Designing a minibinder for the edge of a β-sheet

The edge of a β-sheet poses a particular chemical problem. Its backbone offers hydrogen bonds to almost any extended chain, so a specific partner must also match the charged and greasy side chains around it. Our target, which presents such an edge, is a gamma-butyrobetaine hydroxylase-like N-terminal domain-containing protein from Rhodospirillaceae.

The target sequence is MSTEAKYGVPSGLNPQSQYQQAGRPACTDVRYISAEKRLEVAFEDGKQFAFTAEFLRVESPSAEVQGHGPSQKTLVPGRRHVGIIGIEPVGTYALRLRFDDLHDTGLYSWEWFYDHGHSQDALWQDYLQRLDARGLSRDPRGR

We start from this 65-residue minibinder: MSREALLRNPVLRIRLQLGDASMEYVRSREGPYLRLENVDEETARRFLRYNREFFEAWEELRRER

Computed backbone of the complex, before any changes:
């Protein structure tokens, strides 16, 4: 049964900007499809990207994952089946994603999504190679 | 809304699709709103626990009833 929350939240806290930000287009649509564990994002320049929840998790911009530089980036295994359970806007320029492994410290800016949308294939191959080099697996059983 | 209007005044839509249930947060020029489809109250509470802006909109609506 369809239930629509009846509201008119009079939130003029920060109406969407009428102009694009310099550098990167703004995100206009975010859709998470739980059955497929896939996040889809669309930008005002017409570009669209899809990310698995796994990719978003293992490449999280959180300091817990990225550390203090590329050489300190944490390799996160065992996340093949991770899902997203929360999506919260932060200001006008980012999302906080909460994963079902309870990771929630990553703030994903529109710039992050746009740049990683373009680079995700290369980053994914690097991740798989790093797992293999360490004898680790995407599967929880292969810790 | 025309394509030209959307390009000048972007709208943010965030949709969580959980099987047949969905929750959509929309930020627009007229303010944010929340739409739930096929979501009972218990499921809504679980969504809203982790999605605070949706929770605040939901609670505001119930108080004004």
């Amino acid at each position: 049964m369809s239930t629509e929350a009846k509201y008119g939240v009079p939130s003029g806290l920060n109406p969407q900007s009428q102009y694009q930000q310099a550098g990167r287009p703004a995100c206009t649509d975010v859709r998470y499809i739980s059955a497929e564990k896939r996040l889809e994002v669309a930008f005002e320049d017409g570009k669209q990207f899809a990310f698995t929840a796994e990719f978003l998790r293992v490449e999280s911009p959180s300091a817990e994952v990225q550390g203090h530089g590329p050489s300190q980036k944490t390799l996160v295994p065992g996340r093949r089946h991770v899902g997203i359970i929360g999506i919260e806007p932060v200001g006008t320029y980012a999302l906080r994603l909460r994963f079902d492994d309870l990771h929630d410290t990553g703030l994903y800016s529109w710039e992050w999504f746009y740049d990683h949308g373009h680079s995700q294939d290369a980053l994914w191959q690097d991740y798989l190679q790093r797992l293999d080099a360490r004898g680790l697996s995407r599967d929880p059983r292969g810790r | 809304m025309s394509r030209e209007a959307l390009l000048r005044n972007p709208v943010l839509r965030i949709r969580l699709q959980l099987g047949d249930a969905s929750m959509e947060y929309v930020r627009s020029r007229e303010g944010p709103y929340l739409r739930l489809e096929n979501v009972d109250e218990e499921t809504a509470r679980r969504f809203l626990r982790y999605n605070r802006e949706f929770f605040e909109a939901w609670e505001e609506l119930r108080r004004e009833r």

Nothing here is measured in a lab: the structures are predicted, and each effect is judged by computation.

The binder's first strand, residues 12 to 17, pairs with the target from T28 to S34, while its second strand and later helices approach the stretch around target P89. Substitutions are always in the binder, and each mutant is built on and compared with the current lead, initially the starting design.

The first mutant combines L12M, I14V and L61E. On the pairing strand, L12 rests against target C27, T28 and W110, and I14 against target V30, I87 and P89; L61, in the third helix, touches target A5. Predicted affinity is far lower, and no reliable binding arrangement emerges. Disturbed hydrophobic packing is a plausible cause, though the three substitutions cannot be separated.

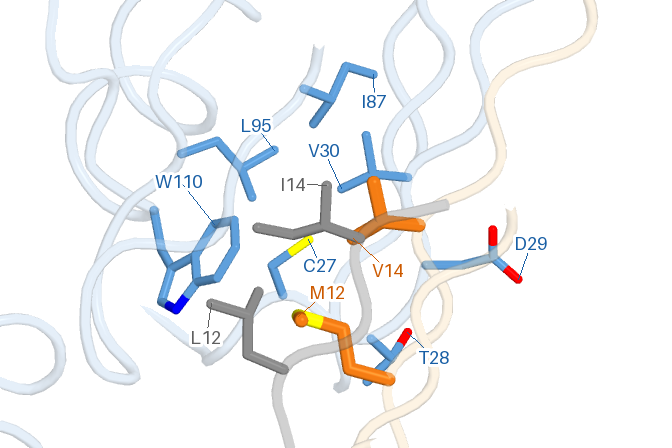
L12M and I14V near target C27, V30, I87 and W110, with old side chains in gray, new ones in orange and target residues in blue. These views use one predicted model apiece and draw its polar contacts as dashes; only those that persist from model to model count as bonds in the text.

Next comes Q17D, at the end of that strand, where glutamine makes backbone hydrogen bonds with target Y32 and S34. This mutant is predicted to bind better and becomes the current lead. The aspartate keeps the pairing, contacts target I33 and forms a salt bridge with target R31, which probably explains the gain. The binder also shifts, bringing its Y25 into a hydrogen bond with the backbone of target I87.

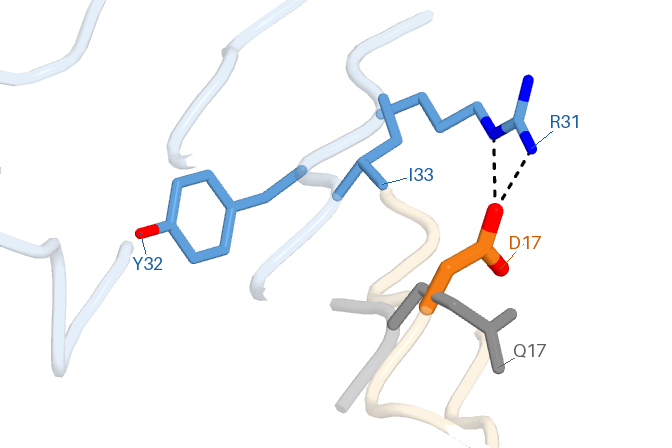
Q17D beside target R31, Y32 and I33.

Now take R27W, R29S and D40W together. R27, on the second strand, lies against target P89 and hydrogen-bonds to the backbone of target G91, while the other two are loop residues without lasting target contacts. The combination is strongly disfavored by the calculation. The binder moves, and W27 meets target P15 instead. Losing the arginine's contacts may contribute, but the loop substitutions could also affect the fold.

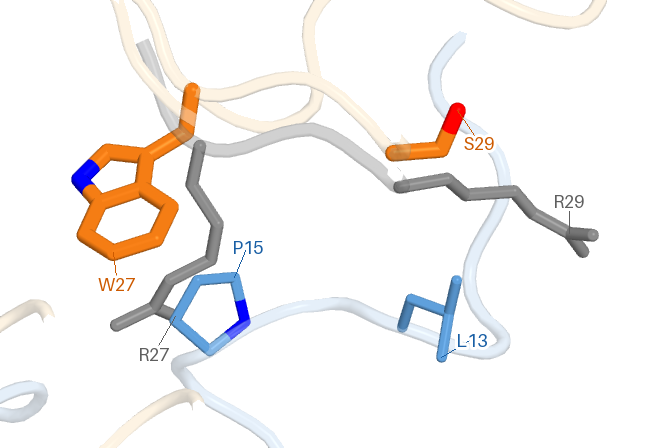
R27W and R29S with target L13 and P15, the earlier binder overlaid on the new pose.

Another mutant carries D17R, Y25F and R29P. D17 has its salt bridge to target R31, Y25 bonds to the backbone of target I87, and R29 has no regular partner on the target. The result is computed to be highly unfavorable. Strand pairing survives and F25 settles against target P89, but the salt bridge and the tyrosine's hydrogen bond disappear. Placing arginine beside target R31 is one suspect among the three.

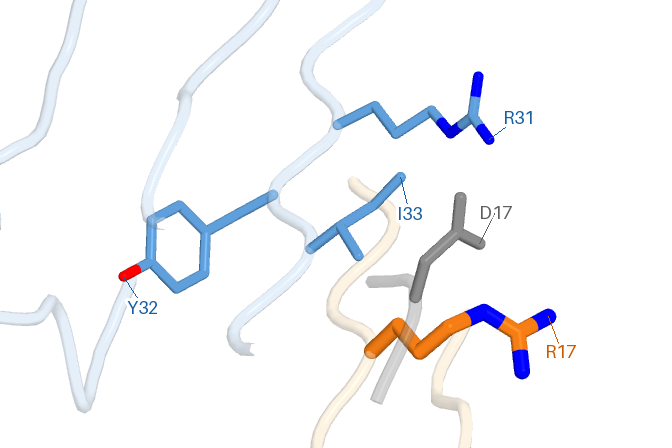
D17R beside target R31, Y32 and I33.

R27L alone replaces the arginine that reaches target P89 and G91. This mutant is predicted to bind worse. Leucine makes no lasting contact, and the binder repositions. Its side chain cannot donate a hydrogen bond, so hydrophobic bulk seems an inadequate replacement.

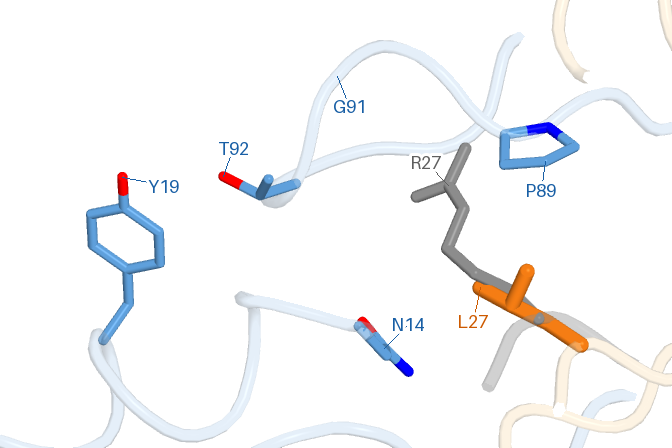
R27L near target P89, G91 and T92.

With L12G, we remove the side chain that, in the current lead, sits among target C27, T28, P89 and W110. The substitution is predicted to be severely damaging, and the complex can no longer be modelled with confidence. Leucine likely anchors this end of the strand, whereas glycine offers no side-chain packing and loosens the backbone.

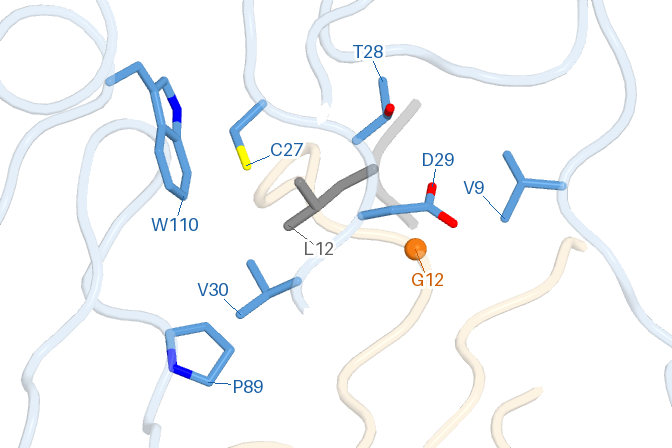
L12G with target C27, T28, P89 and W110.

R27A cuts the arginine at target P89 and G91 down to a methyl group. Predicted affinity is lower. Alanine has no persistent contact, and the binder shifts. Since leucine also loses ground here, arginine's reach and its hydrogen bond appear to be what count.

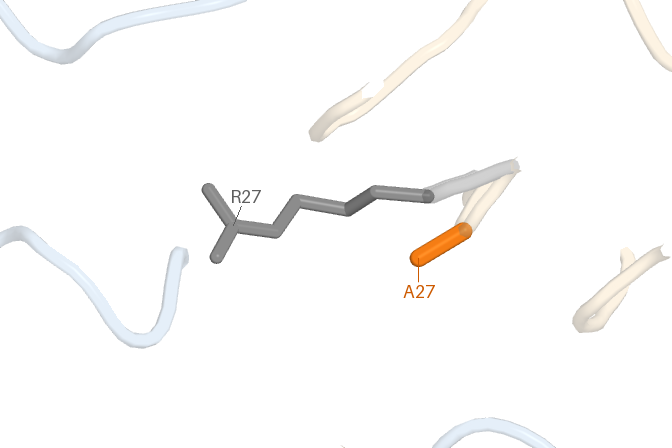
R27A, with the earlier binder overlaid on the new pose and no target residue close enough to show.

We turn to R52P at the start of the third helix, where arginine has no stable contact with the target. Proline is predicted to be advantageous, and joins D17 in the current lead. It makes no steady contact either, although in the adjusted pose binder L16 touches target I87 and binder Y25 loses its hydrogen bond there. Proline often suits the first turn of a helix, so it may help by fixing the local shape.

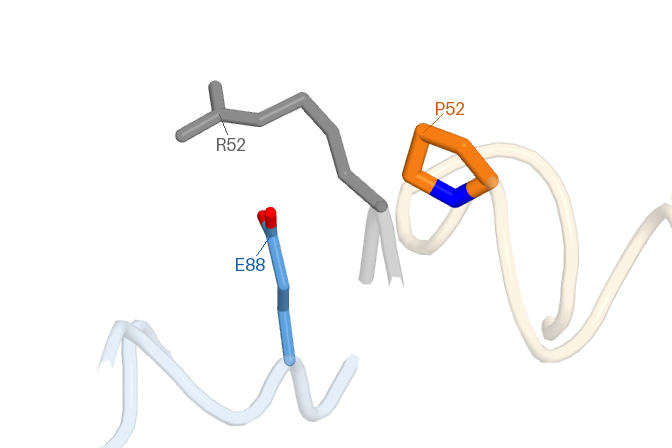
R52P near target E88.

L48E changes a second-helix leucine that does not regularly touch the target. This mutant is predicted to bind much worse. Glutamate also stays out of contact, and the pose shifts. The interface contacts do not explain the loss; perhaps the leucine supports the binder's own fold.

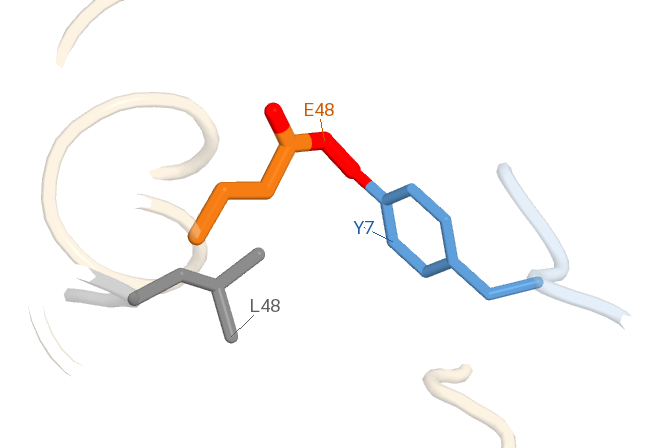
L48E with target Y7, the earlier binder overlaid on the new pose.

Consider F47K, Y50E and E53A together. In the second helix, F47 grazes target I85 and Y50 leans on target G86 and R98; E53, in the third, has no steady contact in the current lead. The set is favored by the calculation and carried forward. K47 still only brushes target I85, while E50 packs against it and makes a backbone hydrogen bond to target R98. A53 lies against target P89 and bonds through its backbone to target E88, and binder N51 gains a bond to the backbone of target I85. Adding an acid near target R98 and removing one near target E88 both make chemical sense, but no single substitution can claim the credit.

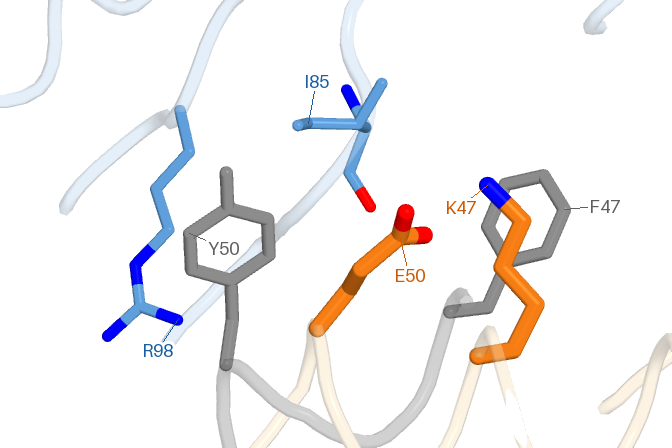
Y50E and F47K with target I85 and R98, the earlier binder overlaid on the new pose.

P32A replaces a third-strand proline that has no lasting target contact. It is predicted to be tolerated, with essentially no change, so the current lead stands. Alanine likewise stays clear, suggesting that the interface asks little of this position.

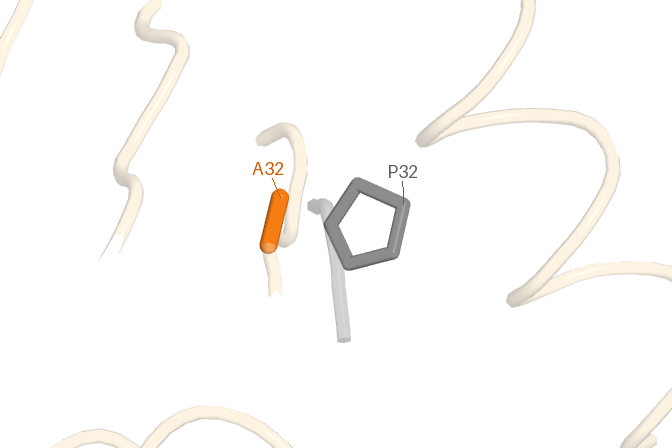
P32A, with no target residue near enough to draw.

E60A removes a charge in the third helix, also from a residue without a regular target partner. Predicted affinity is about the same, and the substitution is not kept. Alanine makes no contact and suits a helix, which may explain the indifference.

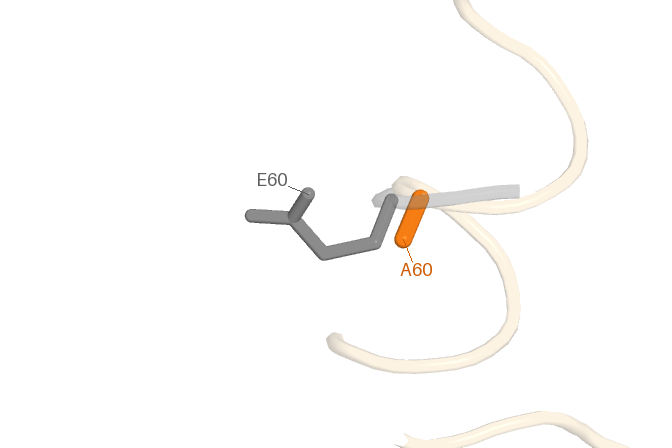
E60A, with no target residue within drawing range.

P52Q exchanges the proline that, in the current lead, now rests against target E88. The calculation strongly disfavors it. Glutamine makes no steady contact, and the binder adopts a different pose. With both arginine and glutamine ranking below proline, the ring's rigidity or compact shape seems important.

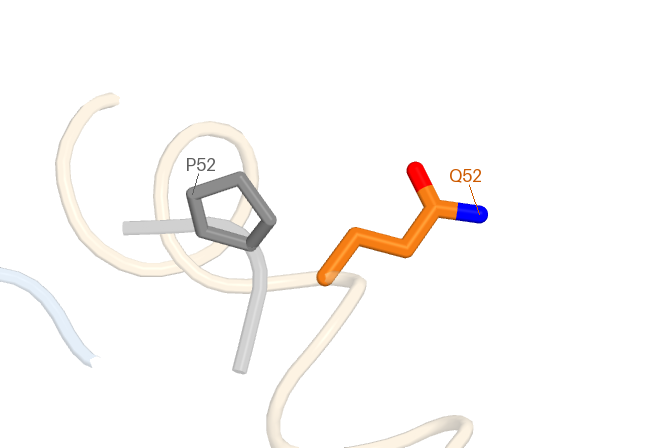
P52Q, with the earlier binder overlaid on the new pose and no target residue close enough to show.

D17E lengthens the acid that bridges to target R31 and touches target I33. The effect is computed to be neutral, and D17 stays. Glutamate preserves those contacts and the strand pairing, so charge appears to matter more than exact length.

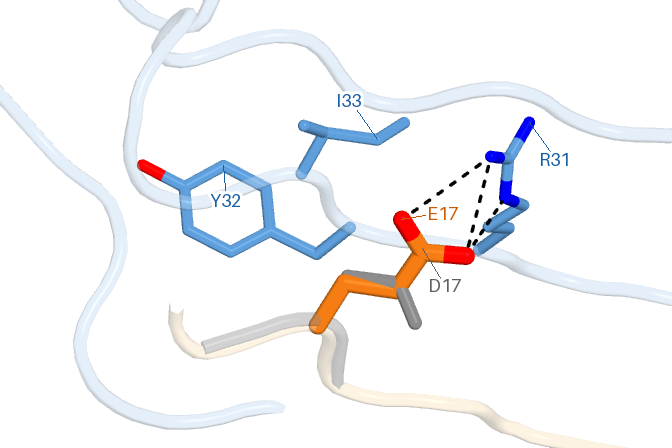
D17E beside target R31, Y32 and I33.

Now we combine L7E, P10A and R15I. L7, in the first helix, and P10, in the following loop, have no steady target contacts. R15 pairs with the backbone of target V30 and Y32 and lies against target R31, despite their like charges. Predicted affinity is much lower. I15 keeps the pairing and packing, but binder D17 loses its salt bridge to target R31. That loss may outweigh any relief from repulsion, though the other substitutions could be responsible.

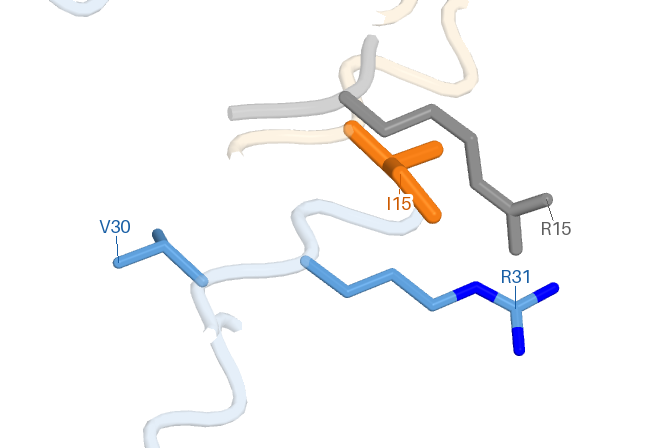
R15I with target V30 and R31, the earlier binder overlaid on the new pose.

Another combination joins R15I with A5E and D20E. R15 again starts alongside target V30, R31 and Y32, while A5 in the first helix and D20 in a loop lack stable target contacts. This mutant is predicted to bind far worse, with no dependable pose. Suspicion falls on R15I, shared with the previous mutant, but it is never tested alone.

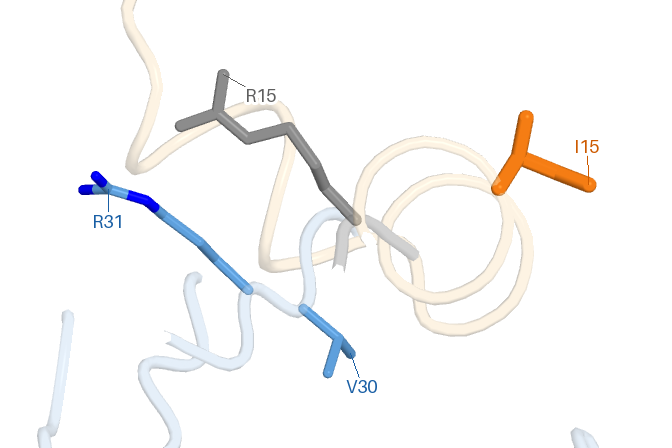
R15I with target V30 and R31, the mutant overlaid on the earlier design's pose.

R13W replaces a strand arginine that pairs with the backbone of target T28 and V30 and forms a salt bridge with target D29. It is computed to be very unfavorable, and no trustworthy complex is obtained. Tryptophan cannot complement the aspartate's charge, and its bulk may also obstruct pairing.

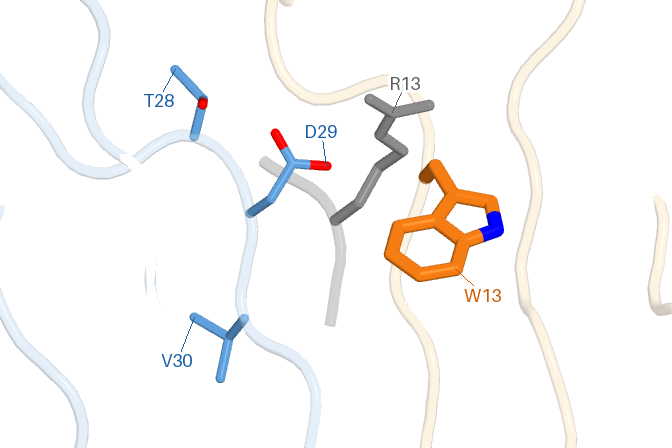
R13W with target T28, D29 and V30, the mutant overlaid on the earlier design's pose.

The best design overall therefore carries Q17D, F47K, Y50E, R52P and E53A. Its modelled interface is confident, and it is predicted to bind far better than the starting design.

Its sequence is MSREALLRNPVLRIRLDLGDASMEYVRSREGPYLRLENVDEETARRKLRENPAFFEAWEELRRER

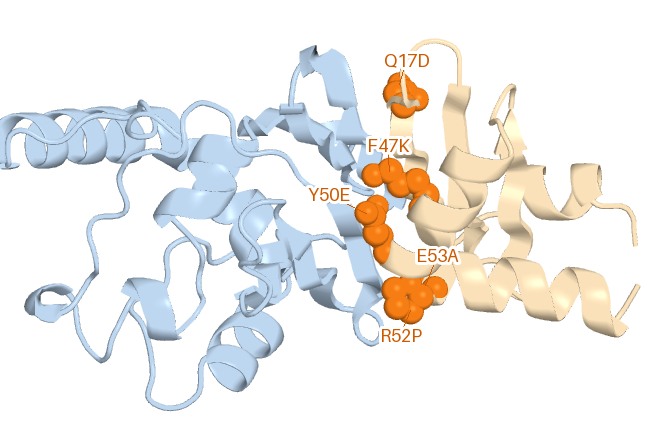
The final complex, with the target in pale blue, the binder in pale orange and side chains that differ from the start as orange spheres.

What does this target want? The predictions favor a strand paired along target T28 to S34, with leucine at binder position 12 against target W110, arginine at 13 for target D29, and either acid at 17 for target R31. I14 covers target V30, I87 and P89, and R15 lies along target R31; both seem worth keeping, though they are changed only in combinations.

Beyond the strand, the predictions favor arginine at binder position 27, reaching target G91, and proline at 52, beside target E88. K47, E50 and A53 are favored as a group, with binder N51 bonding to the backbone of target I85 and I87. Binder positions 32 and 60 accept alanine. The calculations argue against stripping the side chain from 12, trading the arginine at 13 or 27 for a nonpolar residue, and putting an acid at 48, where a residue without steady target contacts still appears to matter.